# Nanobody edits at the surface of a protein E-like domain

The target is the surface-adhesin protein E-like domain-containing protein of Candidatus Manganitrophaceae bacterium.

Target sequence: MYTKIILGLFSLFLLMPAQGHANESNWLLFGEEKLFDHYYDENNFIRNEENVIGVWIKVVPKTQEAIDSLLESRRLRAFQMDGYKDYQFTVSAIEIDCTNKTRAMMESRDYGKLGRVLDKVGAVTRNPRPINPNDHPYAFYLKILCKKHPK

Starting nanobody, numbered sequentially along the chain: QVQLAESGGGLVQAGGSLRLSCAASGRTDDLFYMGWFRQAPGKERDFVAGIRLDSGNTYYADSVKGRFTITRDNYKNTLYLQMDSLKPEDTAVYYCKGEDEWDDVGKTYEVWGQGTLVTVSS

In silico complex, binder last:
Amino acid sequence: MYTKIILGLFSLFLLMPAQGHANESNWLLFGEEKLFDHYYDENNFIRNEENVIGVWIKVVPKTQEAIDSLLESRRLRAFQMDGYKDYQFTVSAIEIDCTNKTRAMMESRDYGKLGRVLDKVGAVTRNPRPINPNDHPYAFYLKILCKKHPK
Amino acid sequence: QVQLAESGGGLVQAGGSLRLSCAASGRTDDLFYMGWFRQAPGKERDFVAGIRLDSGNTYYADSVKGRFTITRDNYKNTLYLQMDSLKPEDTAVYYCKGEDEWDDVGKTYEVWGQGTLVTVSS
């Protein structure tokens, strides 16, 4: 039995689907909150043999309160604010281990009008983190997205 | 868990220099941002300087630009703040902050050190 050799696929655990070129995005709403709506890209959703999903998630603020909260978080860290009056939404590439209940954020991008990227944060490390029951938004993502199937 | 420990504070005359250190321990590989903040008596905690660990980009409050320099020794997991041309207005408790993971709603998980006092005498 070659189970240990398949553990070499652990490096594939960190691979995310490419956005856009092979499959045009199709954003499906899967979470509604007071301040944010959450979409995933059904056309670029994958699941491997270890029950790990790779997914692009778009988070869209619904109110000026939600936008102001995001801008205040940037201000408190003294990050640049250029273009943020045009902020529209954030897209993140996330891997979720549906069996072990862990997640890893691979990349997050803030978008302004006309698809402009305002900022990008890549993961410093690929180490998975546990998803505890009160870890918003990841506990919610785990519950909903782990039931989805790739197209 | 990340733990942060500041050192290097003290009493210095105006025009002098100090170097603050912030040693990070624990799960430090996950940090994407570290920064220095300060709080003078009766005031809110204010940003001083920060560094994005994913890019190396540095950020400075206007009041310290050209006088303070933030650096990081990745080998020792230590953040430094070189403070030159110190003024009495720089008197404050200086706090080291670490943040890991940028989440989808703009929140981060943050940790703070205990603070180190800097007193700049005239």

All structures and binding effects described here are computed predictions rather than experimental measurements.

## The CDR loops at target Arg77, Phe79 and Arg129

In round 1, with Glu99→Tyr, the binder's predicted hold on the target loosens sharply. Glu99, in CDR3, lies against target Arg77 and forms a salt bridge with it, whereas the tyrosine variant cannot be placed reliably. The lost charge pairing is the likely cause. The starting sequence remains the working design.

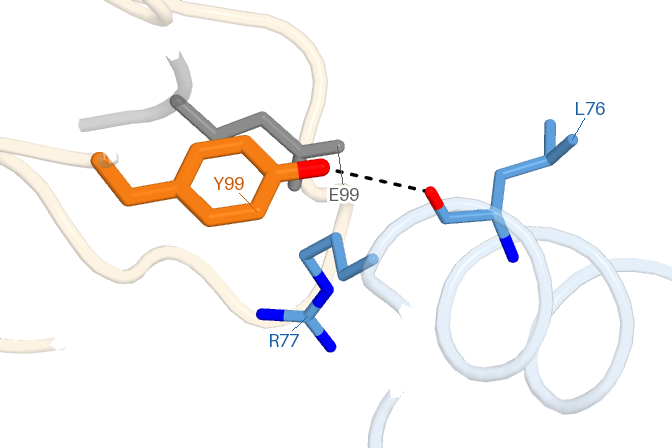
Glu99→Tyr is shown with the old side chain in gray, the new one in orange, and target Leu76 and Arg77 in blue. Throughout, dashed lines are the polar contacts of just the one model drawn; the text goes by what most predictions agree on, which may be fewer bonds.

Per the model, round 2's Asp30→Tyr probably enhances recognition of the target. This CDR1 position gives up a salt bridge to target Arg129, but the tyrosine still rests against that arginine, reaches target Asn127 and hydrogen-bonds to the backbone of target Pro128. Binder Asp29 also gains a hydrogen bond to Asn127. Broader coverage of this target loop appears to outweigh the lost charge and the packing lost at binder Asp100 and Trp102. The edit enters the working design.

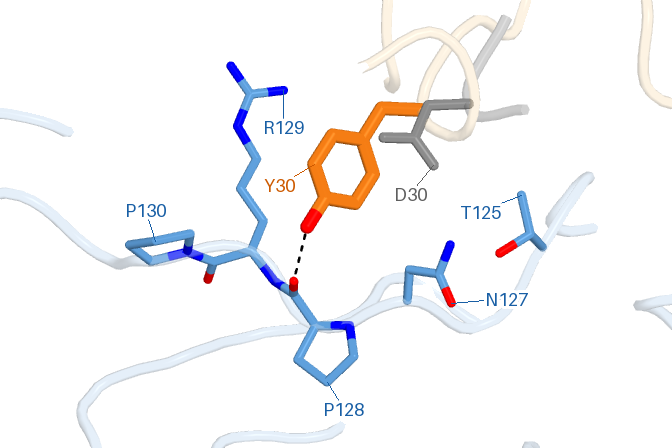
Asp30→Tyr is shown beside target Asn127, Pro128 and Arg129.

Were the binder to take on Tyr59→Arg, as in round 3, the expected result would be a large loss of binding. In CDR2, Tyr59 covers target Ala78 and Phe79, while arginine meets target Gln80 instead. A flexible, charged side chain seems a poor substitute for a ring on this nonpolar patch, and Tyr59 stays.

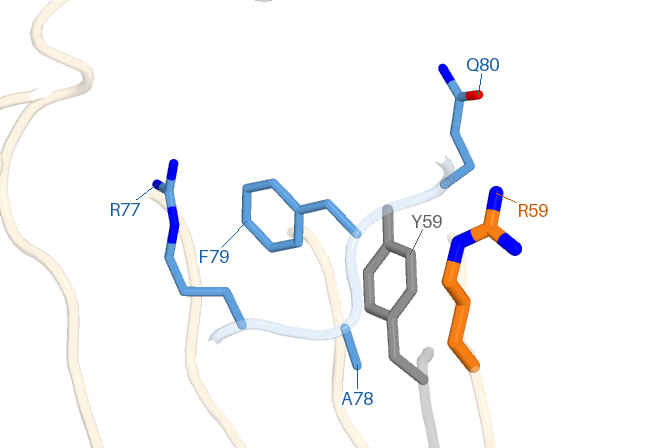
Tyr59→Arg is shown with target Ala78, Phe79 and Gln80.

Carrying Tyr33→Glu in round 4, the binder is predicted to bind far worse than the working design. Tyr33, in CDR1, lies against target Arg77 and Phe79 and hydrogen-bonds to the arginine's backbone. The variant has no dependable binding geometry and is dropped. A complementary charge apparently cannot replace the ring's packing.

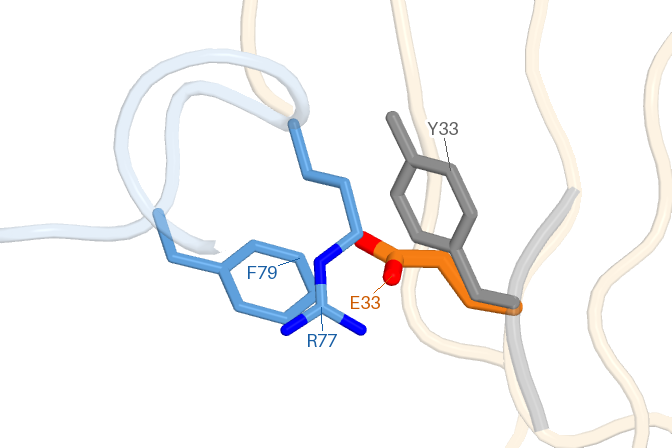
Tyr33→Glu is overlaid on the earlier design's pose, beside target Arg77 and Phe79.

If Arg27→Lys were made, as in round 5, modelled binding would probably be about the same. Neither side chain keeps a steady contact with the target from this CDR1 position, which fits the neutral outcome of a charge-preserving swap. The working design keeps Arg27.

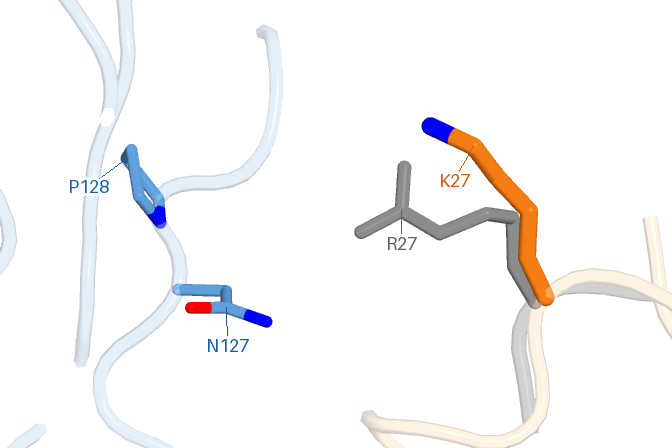
Arg27→Lys is shown near target Asn127 and Pro128.

## Around target Val121 to Val124 and the CDR1 aromatics

In round 6, with Asp54→Phe and Val105→Ile, the computed grip on the target weakens greatly. Asp54, in CDR2, touches target Gly122 and hydrogen-bonds to its backbone, while Val105, in CDR3, sits against target Phe36. Phenylalanine cannot make that side-chain bond, and isoleucine adds bulk. The variant's placement is uncertain, however, and neither edit can be blamed alone. Both are discarded.

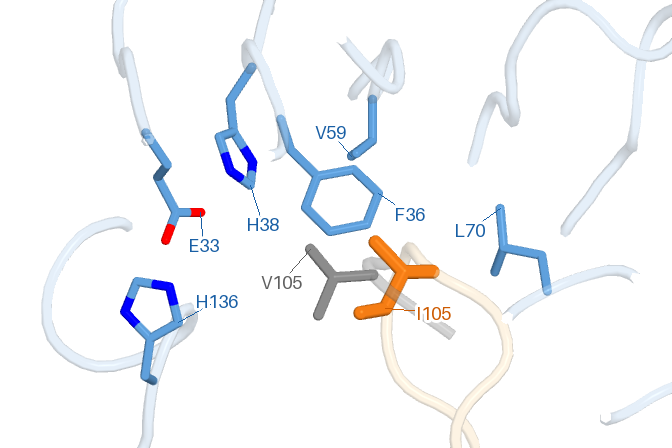
Val105→Ile is shown among target Phe36, His38, Val59 and Leu70.

According to the model, Leu53→Arg in round 7 probably impairs recognition. Leu53, in CDR2, only grazes target Val124. Arginine makes fuller contact there, but binder Asp29, Tyr30 and Asp54 lose their hydrogen bonds to the target. The longer, charged side chain may gain its contact by unsettling its neighbors, and it is not retained.

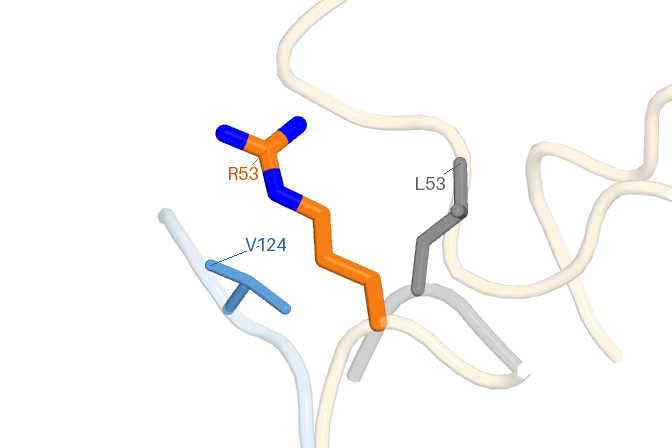
Leu53→Arg is shown next to target Val124.

Were the binder to adopt round 8's Phe32→Trp and Asp103→Gly, predicted binding would improve. In CDR1, Phe32 contacts target Phe79, and the larger tryptophan keeps that contact while extending to target Arg77 and Val121. In CDR3, Asp103 merely brushes target His136 and Pro137, and glycine makes no lasting contact. Wider aromatic packing is a plausible explanation, although glycine may also relax its loop, and the contributions cannot be separated. Both edits are carried forward.

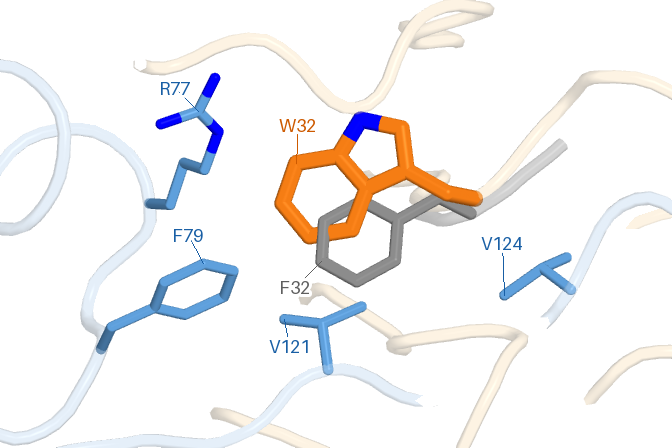
Phe32→Trp is shown with target Arg77, Phe79, Val121 and Val124.

Carrying Tyr33→Arg in round 9, the binder is expected to bind much more weakly than the working design. The ring that lies against target Arg77 and Phe79 is gone, and no convincing arrangement of the complex emerges. Repulsion from Arg77 may contribute, but glutamate also fares badly here, so the missing ring is the likelier shared cause. Tyr33 is kept.

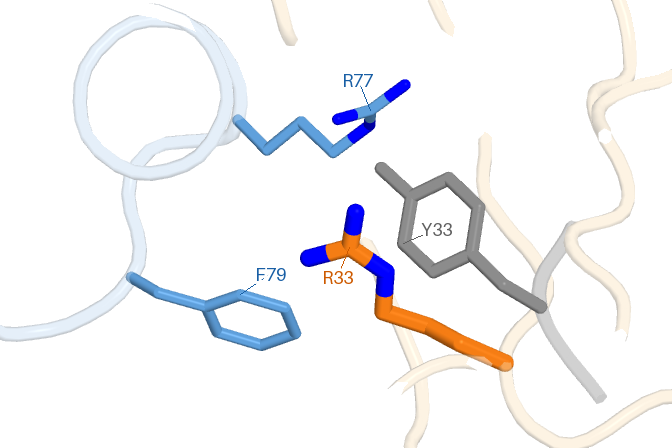
Tyr33→Arg is shown beside target Arg77 and Phe79.

If Tyr30→Phe and Leu53→Gly were made together, as in round 10, computed binding would probably be compromised. Phenylalanine preserves the tyrosine's contacts with target Thr125 and Asn127, but loses those with target Arg129 and the Pro128 backbone, having no hydroxyl to hydrogen-bond with. Glycine removes a marginal contact with target Val124 and may make CDR2 floppier. Either edit could be responsible, and a new hydrogen bond from binder Tyr109 to target Asp135 does not compensate. Neither is kept.

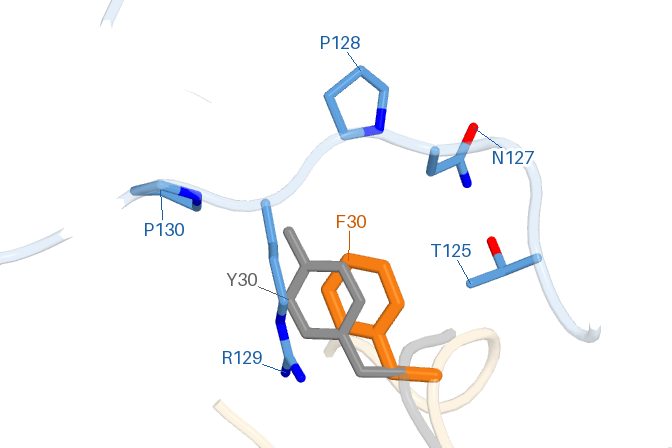
Tyr30→Phe is shown with target Thr125, Asn127, Pro128 and Arg129.

## CDR3 at target Phe36 and Val59

In round 11, with Val105→Thr, the binder's modelled hold tightens. Valine at this stage rests against target Val59, whereas threonine, similar in size but more polar, rests against target Phe36. Elsewhere, binder Arg27 gains a hydrogen bond to target Asn127, the backbone of binder Asp29 bonds to target Thr125, and binder Trp102 reaches target Met106. In exchange, Asp29 loses its bond to Asn127, and binder Tyr30 releases target Pro128 and Arg129. The local contacts do not explain the gain, which may reflect a resettling of the whole interface. Thr105 joins the working design.

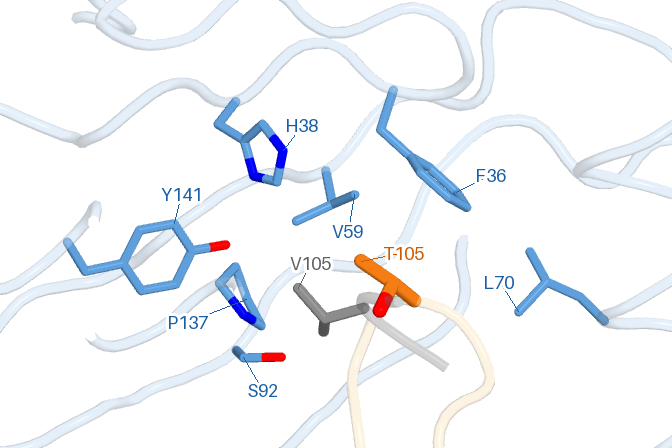
Val105→Thr is shown among target Phe36, His38, Val59 and Tyr141.

## The CDR2 side and neighboring CDR1

Per the model, Tyr59→Phe in round 12 probably weakens recognition. Both rings cover target Ala78 and Phe79, so the direct contacts do not show why the hydroxyl matters. Farther away, binder Thr105 replaces Asp104 against target Val59, binder Arg27 loses its hydrogen bond, and binder Lys107 loses a salt bridge to target Asp135. The edit is set aside.

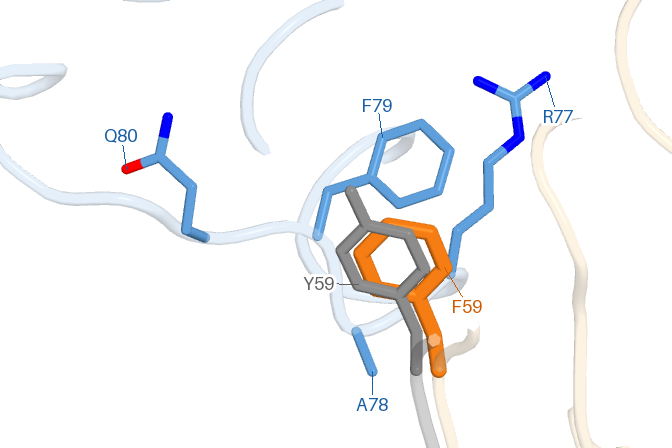
Tyr59→Phe is shown beside target Arg77, Ala78, Phe79 and Gln80.

Were the binder to take on Tyr59→Trp in round 13, the predicted result would be a loss of binding. Tryptophan keeps the packing against target Ala78 and Phe79 and adds hydrogen bonds to the backbone of target Arg77 and Ala78. However, CDR1 reverts to its contacts from before round 11, and binder Glu101 leaves target Met105. The bulkier ring may shift how the binder sits, so extra local bonds need not help overall. Tyr59 remains.

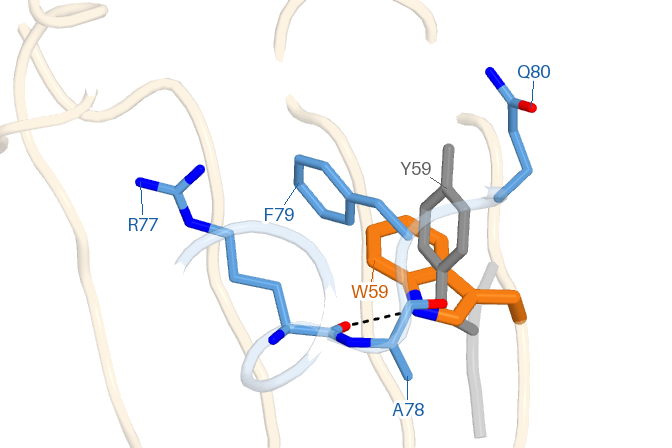
Tyr59→Trp is shown with target Arg77, Ala78, Phe79 and Gln80.

Carrying Asp29→Ile and Tyr59→Phe in round 14, the binder is computed to bind worse than the working design. The backbone of Asp29 hydrogen-bonds to target Thr125, which isoleucine only skims. Phe59 still covers target Ala78 and Phe79, but binder Arg27, Glu101 and Lys107 lose contacts. Because Tyr59→Phe is unfavorable alone, the effect of isoleucine is unclear beyond its failure to rescue the design. The pair is dropped.

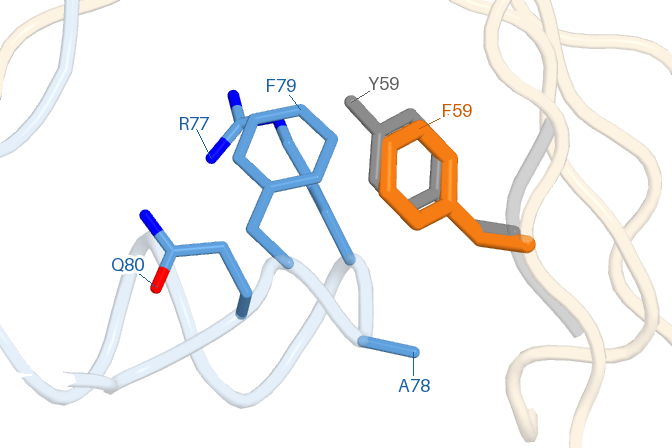
Tyr59→Phe is shown near target Arg77, Ala78, Phe79 and Gln80.

If Asp54→Met were made, as in round 15, predicted binding would probably be severely compromised. Methionine trades the hydrogen bond to the backbone of target Gly122 for contact with target Val124. Binder Arg52 also loses its bond to the backbone of target Lys120, and binder Arg27 and Asp29 lose their hydrogen bonds, although binder Tyr109 now touches target Arg129. This target strand seems to suit a short polar partner, a reading consistent with round 6. Asp54 stays.

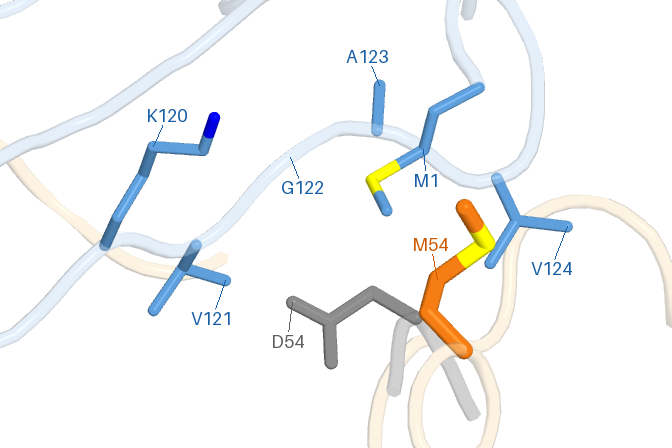
Asp54→Met is shown along target Lys120 to Val124.

## The resulting interface

The best design overall is that of round 11, which combines Asp30→Tyr, Phe32→Trp, Asp103→Gly and Val105→Thr. It is predicted to bind far better than the starting nanobody, and its interface is modelled with confidence.

Final sequence: QVQLAESGGGLVQAGGSLRLSCAASGRTDYLWYMGWFRQAPGKERDFVAGIRLDSGNTYYADSVKGRFTITRDNYKNTLYLQMDSLKPEDTAVYYCKGEDEWGDTGKTYEVWGQGTLVTVSS

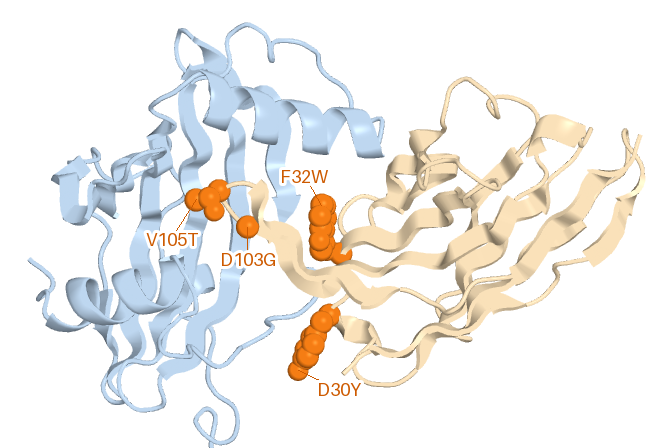
The final complex is shown with the target in pale blue, the binder in pale orange, and side chains that differ from the start as orange spheres.

The predictions favor aromatic rings around target Arg77 to Phe79: tyrosine at binder positions 33 and 59, supported by framework Phe47 and by Trp32, which is tested only together with Gly103. They also favor tyrosine at binder position 30, beside target Thr125 and Asn127, and threonine at 105, beside target Phe36.

Acidic CDR3 residues meet the target's arginines, with Glu99 pairing with Arg77, Asp100 with Arg129, and Glu101 with Arg103 and Arg129. Binder Arg52 and Asp54 supply polar contacts along target Asp119 to Gly122, while binder Trp102 lies across target Met105 to Ser108 and Val121 to Ala123. Of these, only Glu99 and Asp54 are probed by edits, so the others' roles are inferred from the structure.

The predictions argue against replacing the binder's rings at 33 or 59 with charged side chains, exchanging Tyr59 even for phenylalanine or tryptophan, placing arginine at 53, or trading the acids at 54 and 99 for larger, uncharged residues.